Substitutions in a minibinder directed at RlpA

The target was the endolytic peptidoglycan transglycosylase RlpA from Alphaproteobacteria, possibly a single domain of it, with the sequence: MNFKIRMAMLAVATTGLFSITAMEAQAARCGGASWYALTSRTASGERMNPAGLTAAHKTLPLGTKVKVTNQRNGKSLVVRINDRGPFIKGRVLDLSKGAAQRLGFVGAGHTNVCFTPL

The starting binder was an 85-residue miniprotein with the sequence: QEPFDEDEAYEELKKMSVEERRALAEELKREAENGPDPSVALLMAAKALMMVSQETGEEVEFTDEEALEFMRLRAERGGEYPGLQ

Predicted starting complex, target first:
């Protein structure tokens, strides 16, 4: 397989395929996740329900549903964004306890996840 | 004097403008460093900034120290798993 042929094929494909490939890579949002159960008011104004299926995110609109996949075990779950945070670098979601139970990482306390807004 | 009432404080924050919340949050961050109730001050600063973020689309700006302390505050008040004890 010739390296120069691969470079030429990549250059030909960049006008259309490059945009699609880049969007696919950027559509996956991945990073650390933990969970919390403090029953205070969330950023949406509702009271945190530990048994609920919710999450905190820094900037996604409140009410947004996201599909979360636990990278350690492959489990997935849809949750609703109702809070802000986490503010720790490298973390992308803080989940309700109920969501973390469904995703299988309560005992570990944290995991790596990828998620996609729906 | 009176116990801190999170629900009452939250309702007061809702009455403020974006600019009032920003100003209050900066004052509360300073109180979190040197004031009589650092944990409550940081909690209130966080909530004010979350409301600003909700209205403006801006991210909440915390230093690394503030972010760690806010995380500890959440854990202290109920922990990651309060039912395990």
């Amino acid at each position: 397989m010739n390296f120069k042929i691969r470079m030429a094929m990549l250059a030909v494909a960049t006008t259309g395929l490059f945009s699609i490939t880049a969007m696919e890579a950027q559509a996956a949002r991945c990073g650390g996740a933990s969970w919390y159960a403090l029953t205070s008011r969330t950023a949406s104004g509702e009271r945190m329900n530990p048994a609920g299926l919710t999450a905190a995110h820094k900037t996604l609109p409140l009410g947004t549903k996201v599909k979360v996949t636990n990278q350690r075990n492959g489990k997935s779950l849809v949750v609703r964004i109702n809070d802000r945070g986490p503010f720790i670098k490298g973390r992308v979601l803080d989940l309700s306890k109920g969501a973390a139970q469904r995703l299988g990482f309560v005992g570990a306390g944290h995991t790596n996840v990828c998620f996609t807004p729906l | 004097q009176e116990p801190f009432d999170e629900d009452e404080a939250y309702e007061e924050l809702k009455k403020m403008s974006v600019e009032e919340r920003r100003a209050l949050a900066e004052e509360l961050k300073r109180e979190a460093e040197n004031g009589p109730d650092p944990s409550v001050a940081l909690l209130m600063a966080a909530k004010a900034l979350m409301m600003v973020s909700q209205e403006t689309g801006e991210e909440v700006e915390f230093t690394d120290e503030e972010a760690l302390e806010f995380m500890r505050l959440r854990a202290e008040r109920g922990g990651e798993y309060p039912g395990l004890q």

In the starting complex, the binder's third and fourth helices and the loop between them surrounded target F87, with target I88 and R84 alongside. Its first helix lay against the target loop carrying R41, and a short strand near its C-terminus reached target W35. All structures and effects on binding were computed, and none has been tested by experiment. Each mutant was made from the incumbent, the best design up to that point, and compared with it. Residues belong to the binder unless identified as the target's.

A67->M lengthened a fourth-helix alanine that rested against target F87 and I88. The mutant ranked lower than the starting design. No reliable binding pose emerged, so the cause is uncertain, but there may be too little room here for methionine.

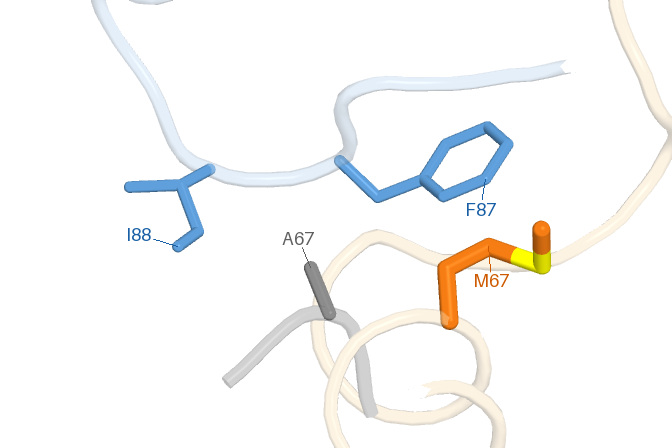
A67->M beside target F87 and I88, with the old side chain in gray, the new one in orange and target residues in blue. Each close-up shows one of several predicted models, with close polar atoms joined by dashes; a bond that most other predictions lack is treated as absent in the text.

M50->R placed a charge in the third helix, where methionine had contacted target A43, R84 and F87. The predicted effect was strongly negative. The binder could not be placed with confidence, plausibly because arginine suits neither the nonpolar surface nor the like charge of target R84.

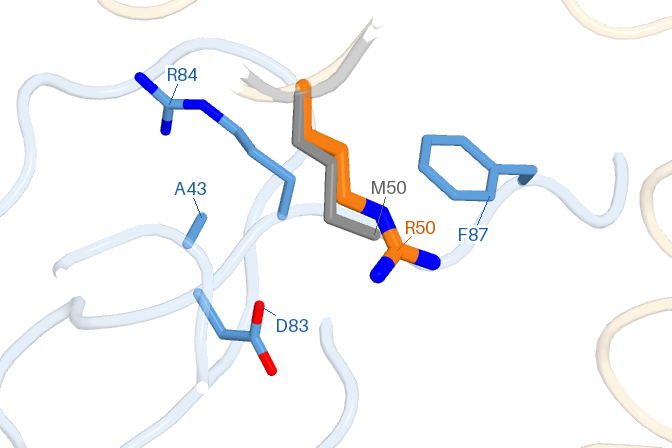
M50->R laid onto the earlier design's pose, with target A43, D83, R84 and F87.

A67->K put lysine in place of the alanine beside target F87 and I88. This mutant was far inferior by the score, and its pose was unresolved. Together with the methionine result, this suggests a tight space, with an added cost for burying a charge.

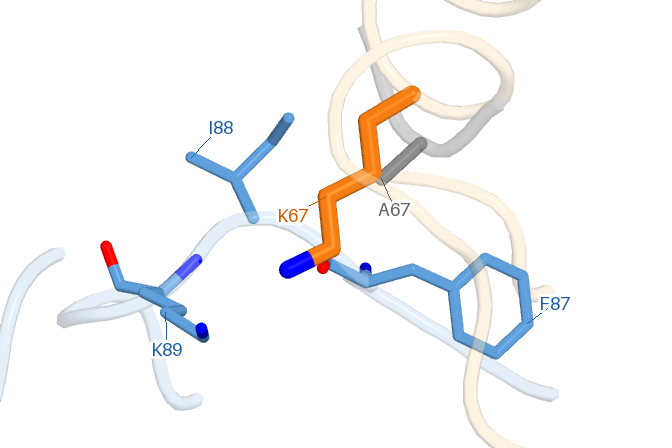
A67->K laid onto the earlier design's pose, with target F87, I88 and K89.

V60->Y and M71->I together changed a loop valine touching target F87 and a fourth-helix methionine touching target I88. The pair was expected to reduce affinity greatly. No dependable complex was obtained. Tyrosine may have crowded the site, or the β-branched isoleucine may have fitted the helix poorly, but the two effects were not separated.

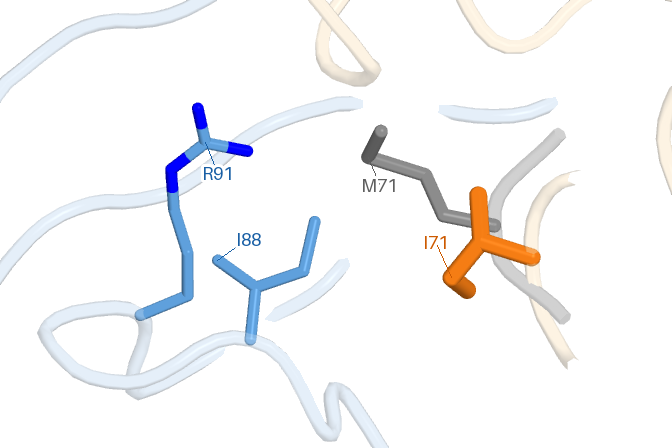
M71->I with target I88 and R91.

R77->L replaced a fourth-helix arginine that lay against target L38. The mutant ranked higher and became the incumbent. Leucine made no persistent target contact, but the binder shifted: S53 now packed against and hydrogen-bonded to target R84, and E59 reached target K58. M71 left target I88, while R74 lost contact with target Y36 and the backbone of target R84. The benefit may have come from this repositioning.

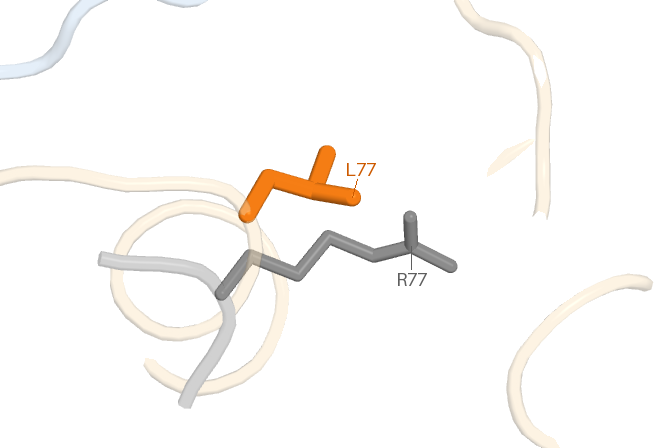
R77->L, with the old binder laid onto the new pose and no target residue close enough to be drawn.

K47->Y and M50->F introduced two aromatic rings into the third helix. Lysine had hydrogen-bonded to the backbone of target R41, and methionine had touched target A43, R84 and F87. The predicted effect was positive, and both substitutions were carried forward. Y47 kept the hydrogen bond and added packing against target R41, while F50 contacted target A43 and R84. Nearby, V60 gained contact with target R84, although E6 released target S40 and R41. Flat rings often pack well against arginine, which may explain the gain, but neither substitution can be credited alone.

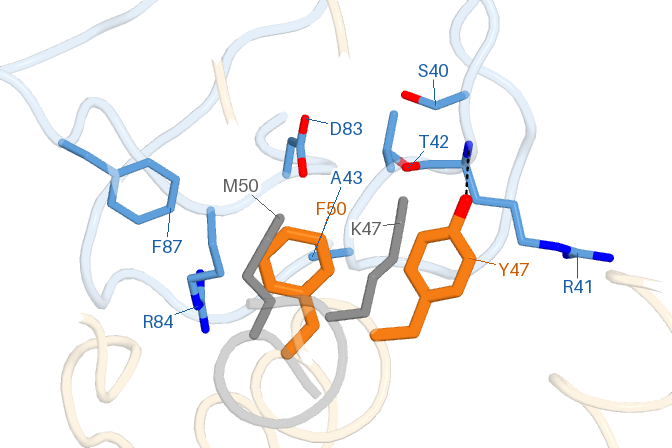
K47->Y and M50->F among target residues including R41, A43, R84 and F87.

Y10->N removed a first-helix ring that covered target R41 and G45. The mutant was expected to be a weaker binder. Asparagine only grazed target R41, and renewed contacts between E6 and that loop apparently did not make up for the ring's broad surface.

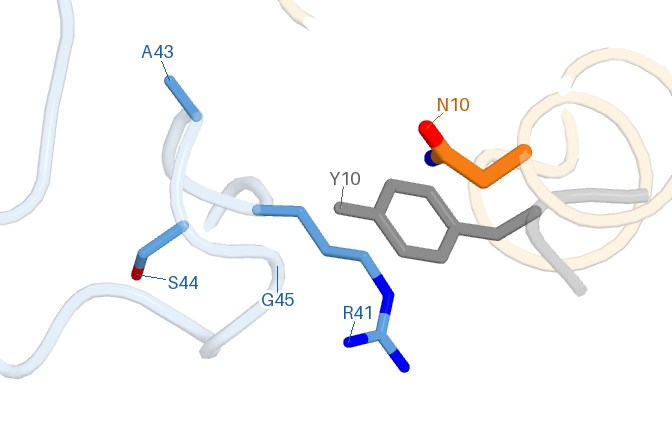
Y10->N with target R41, A43, S44 and G45.

Y81->N altered the strand, where the incumbent's tyrosine lay against target Y36 and D94 and hydrogen-bonded to the latter. The ranking was essentially unchanged, and tyrosine was retained. Asparagine contacted only target Y36, suggesting that the ring and its bond to target D94 contributed little.

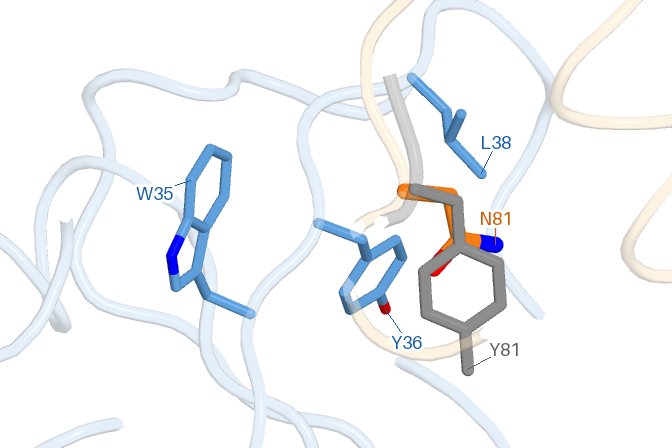
Y81->N with target W35, Y36 and L38, the old binder laid onto the new pose.

L28->V shortened a second-helix residue that had no stable contact with the target. It was inferior by the score. Valine likewise made none, and the contacts gained by E6 and F50 did not explain the decline. Poorer packing within the binder, or valine's lower helix propensity, may have been responsible.

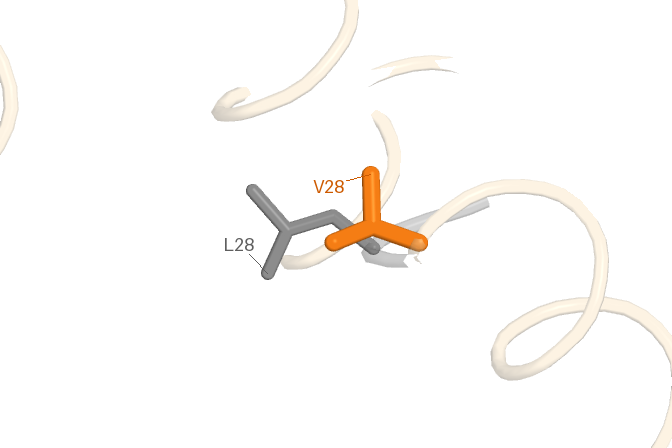
L28->V, with no target residue near enough to be drawn.

R74->M and E80->K changed two charged residues at once. R74, in the fourth helix, had touched target L38, hydrogen-bonded to target S40 and the backbone of target R41, and formed a salt bridge with target D83. E80, in the strand, had contacted target W35, shared a backbone hydrogen bond with target A37 and paired with target K97. The double mutant ranked far lower and gave no trustworthy pose. Removing both salt bridges and placing lysine near target K97 is a plausible cause, though each substitution's share is unknown.

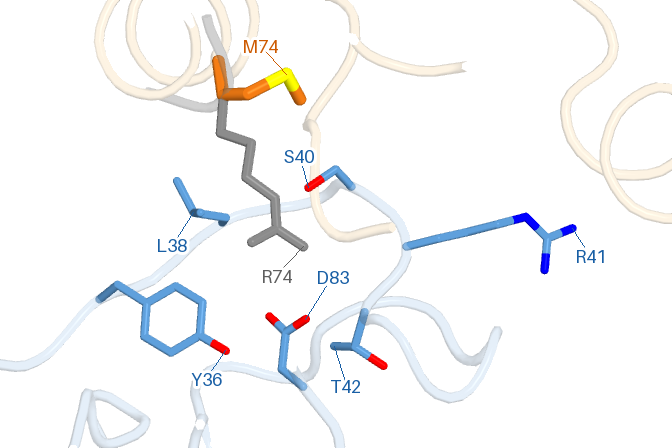
R74->M laid onto the earlier design's pose, with target residues including L38, S40, R41 and D83.

V60->A trimmed the loop valine that now sat against target R84 and F87. A large reduction in affinity was predicted. Alanine scarcely reached target F87, and packing was also lost between Y47 and target R41 and between M71 and target F87. Valine's methyl groups probably filled a gap and helped to seat the surrounding helices.

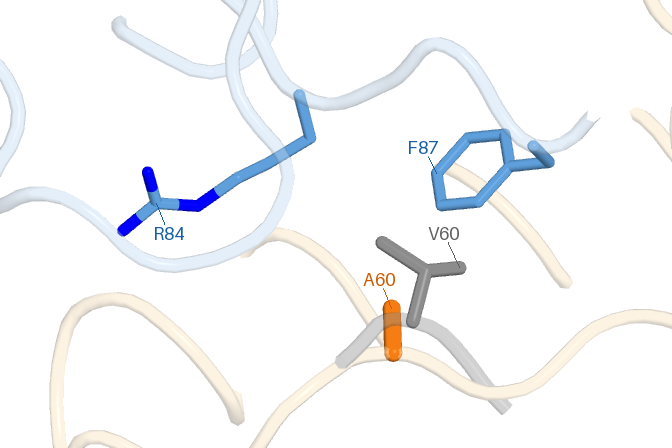
V60->A with target R84 and F87.

R74->P replaced the arginine that engaged target L38, S40, R41 and D83, this time leaving E80 intact. The mutant was expected to be a much weaker binder. Proline kept only the contact with target L38, the pose moved, and S53 and V60 lost interactions with target R84. Loss of the polar network probably mattered, although proline may also have distorted the helix.

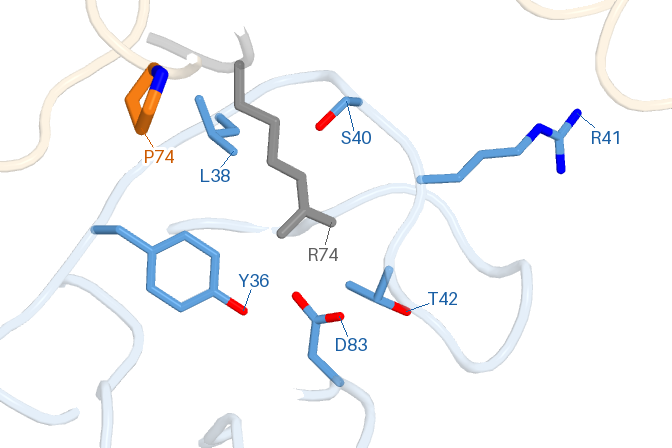
R74->P with target residues including L38, S40, R41 and D83.

S53->M exchanged the third-helix serine hydrogen-bonded to target R84 for a longer, nonpolar residue. The predicted effect was large and negative. Methionine lay against target R84 without the bond, while Y47, Q54 and E59 lost their packing with target R41, L62 and K58, respectively. A small hydroxyl group appeared to suit this spot, where added bulk could disturb neighboring contacts.

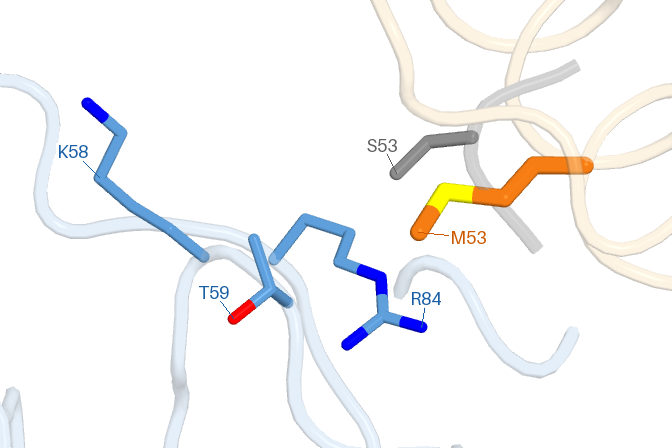
S53->M with target K58, T59 and R84.

E80->D shortened the glutamate that interacted with target W35, A37 and K97. The mutant was about equal by the score, and the incumbent stood. Aspartate preserved the packing against target W35 and the backbone bond to target A37 but lost the salt bridge, which therefore seemed dispensable.

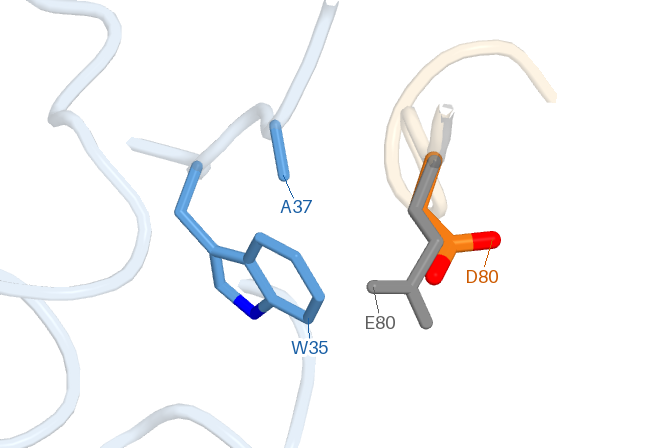
E80->D with target W35 and A37, the old binder laid onto the new pose.

P82->A replaced a proline just beyond the strand that touched target W35. The substitution was expected to enhance affinity and was adopted. Alanine contacted target W35 and G109 and formed a backbone-to-backbone hydrogen bond with target W35. Proline lacks an amide hydrogen, so its replacement probably allowed the backbone pairing to extend. Elsewhere, Q54 and G78 gained hydrogen bonds to target L62 and T39, while R74 and Y81 lost theirs to target S40 and D94.

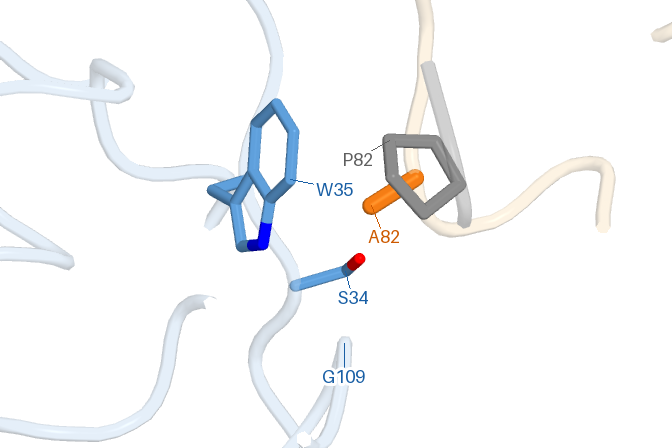
P82->A with target S34, W35 and G109.

F50->I substituted a branched aliphatic side chain for the ring then touching target A43, R84 and F87. It ranked lower than the incumbent. Isoleucine no longer reached target A43, and the binder shifted, gaining contacts at target I88 and K89 but separating S53 from target R84 and Y10 from target G45. Hydrophobicity alone was apparently insufficient without the reach of phenylalanine or methionine.

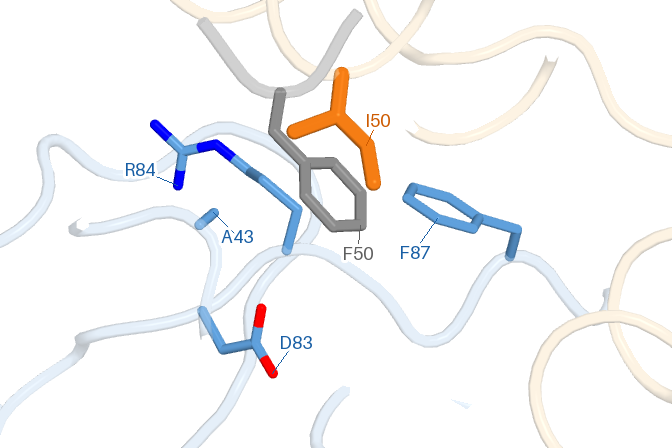
F50->I with target A43, D83, R84 and F87.

E33->R reversed the charge of a second-helix residue with no lasting target contact. The mutant was superior by the score and became the incumbent. Arginine did not engage the target steadily either, but E6 gained a salt bridge with target R41 and F50 lost contact with target F87. The contacts offered no direct explanation, and an indirect effect on the binder's fold or charge distribution is possible.

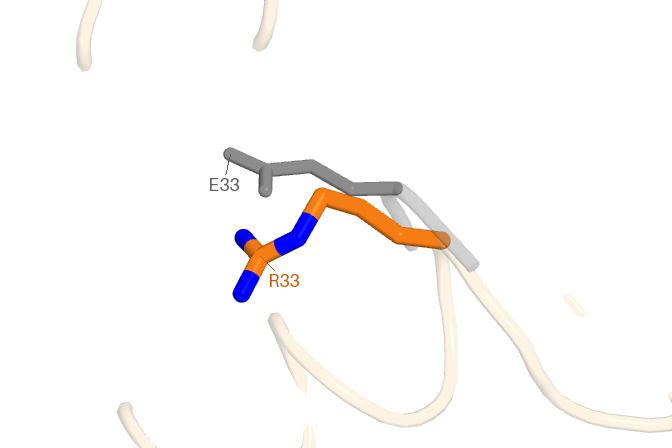
E33->R, with no target residue within drawing range.

The best design combined E33->R, K47->Y, M50->F, R77->L and P82->A. It ranked far higher than the starting binder, and its interface was predicted with confidence. Its sequence was: QEPFDEDEAYEELKKMSVEERRALAEELKREARNGPDPSVALLMAAYALFMVSQETGEEVEFTDEEALEFMRLRAELGGEYAGLQ

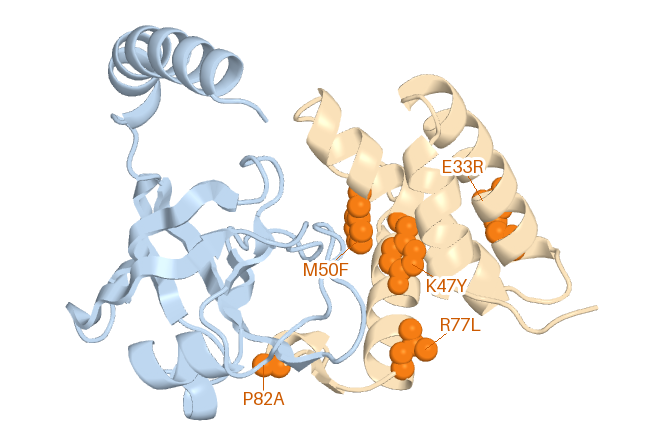
The whole final complex, with the target in pale blue, the binder in pale orange and side chains that differ from the start as orange spheres.

Overall, the predictions favored a close nonpolar fit around target F87, supplied by V60, F62, A67, F70 and M71, with valine's bulk at position 60 and a very small residue at 67. Target R84 was best served by a large hydrophobic side chain at binder position 50 and a small hydrogen-bonding one at 53. Around target R41, the preferred design carried tyrosines at 10 and 47 and acidic residues at 6 and 7, while R74 paired with target D83. Along target W35 to A37, backbone hydrogen bonds from binder positions 80 and 82 appeared to matter more than the polar side-chain contacts of 80 and 81. The predictions disfavored long side chains at 53 or 67, arginine or isoleucine at 50, smaller residues at 10 or 60, and proline at 74 or 82. Outside the direct contacts, they favored leucine at 28 and 77 and arginine at 33.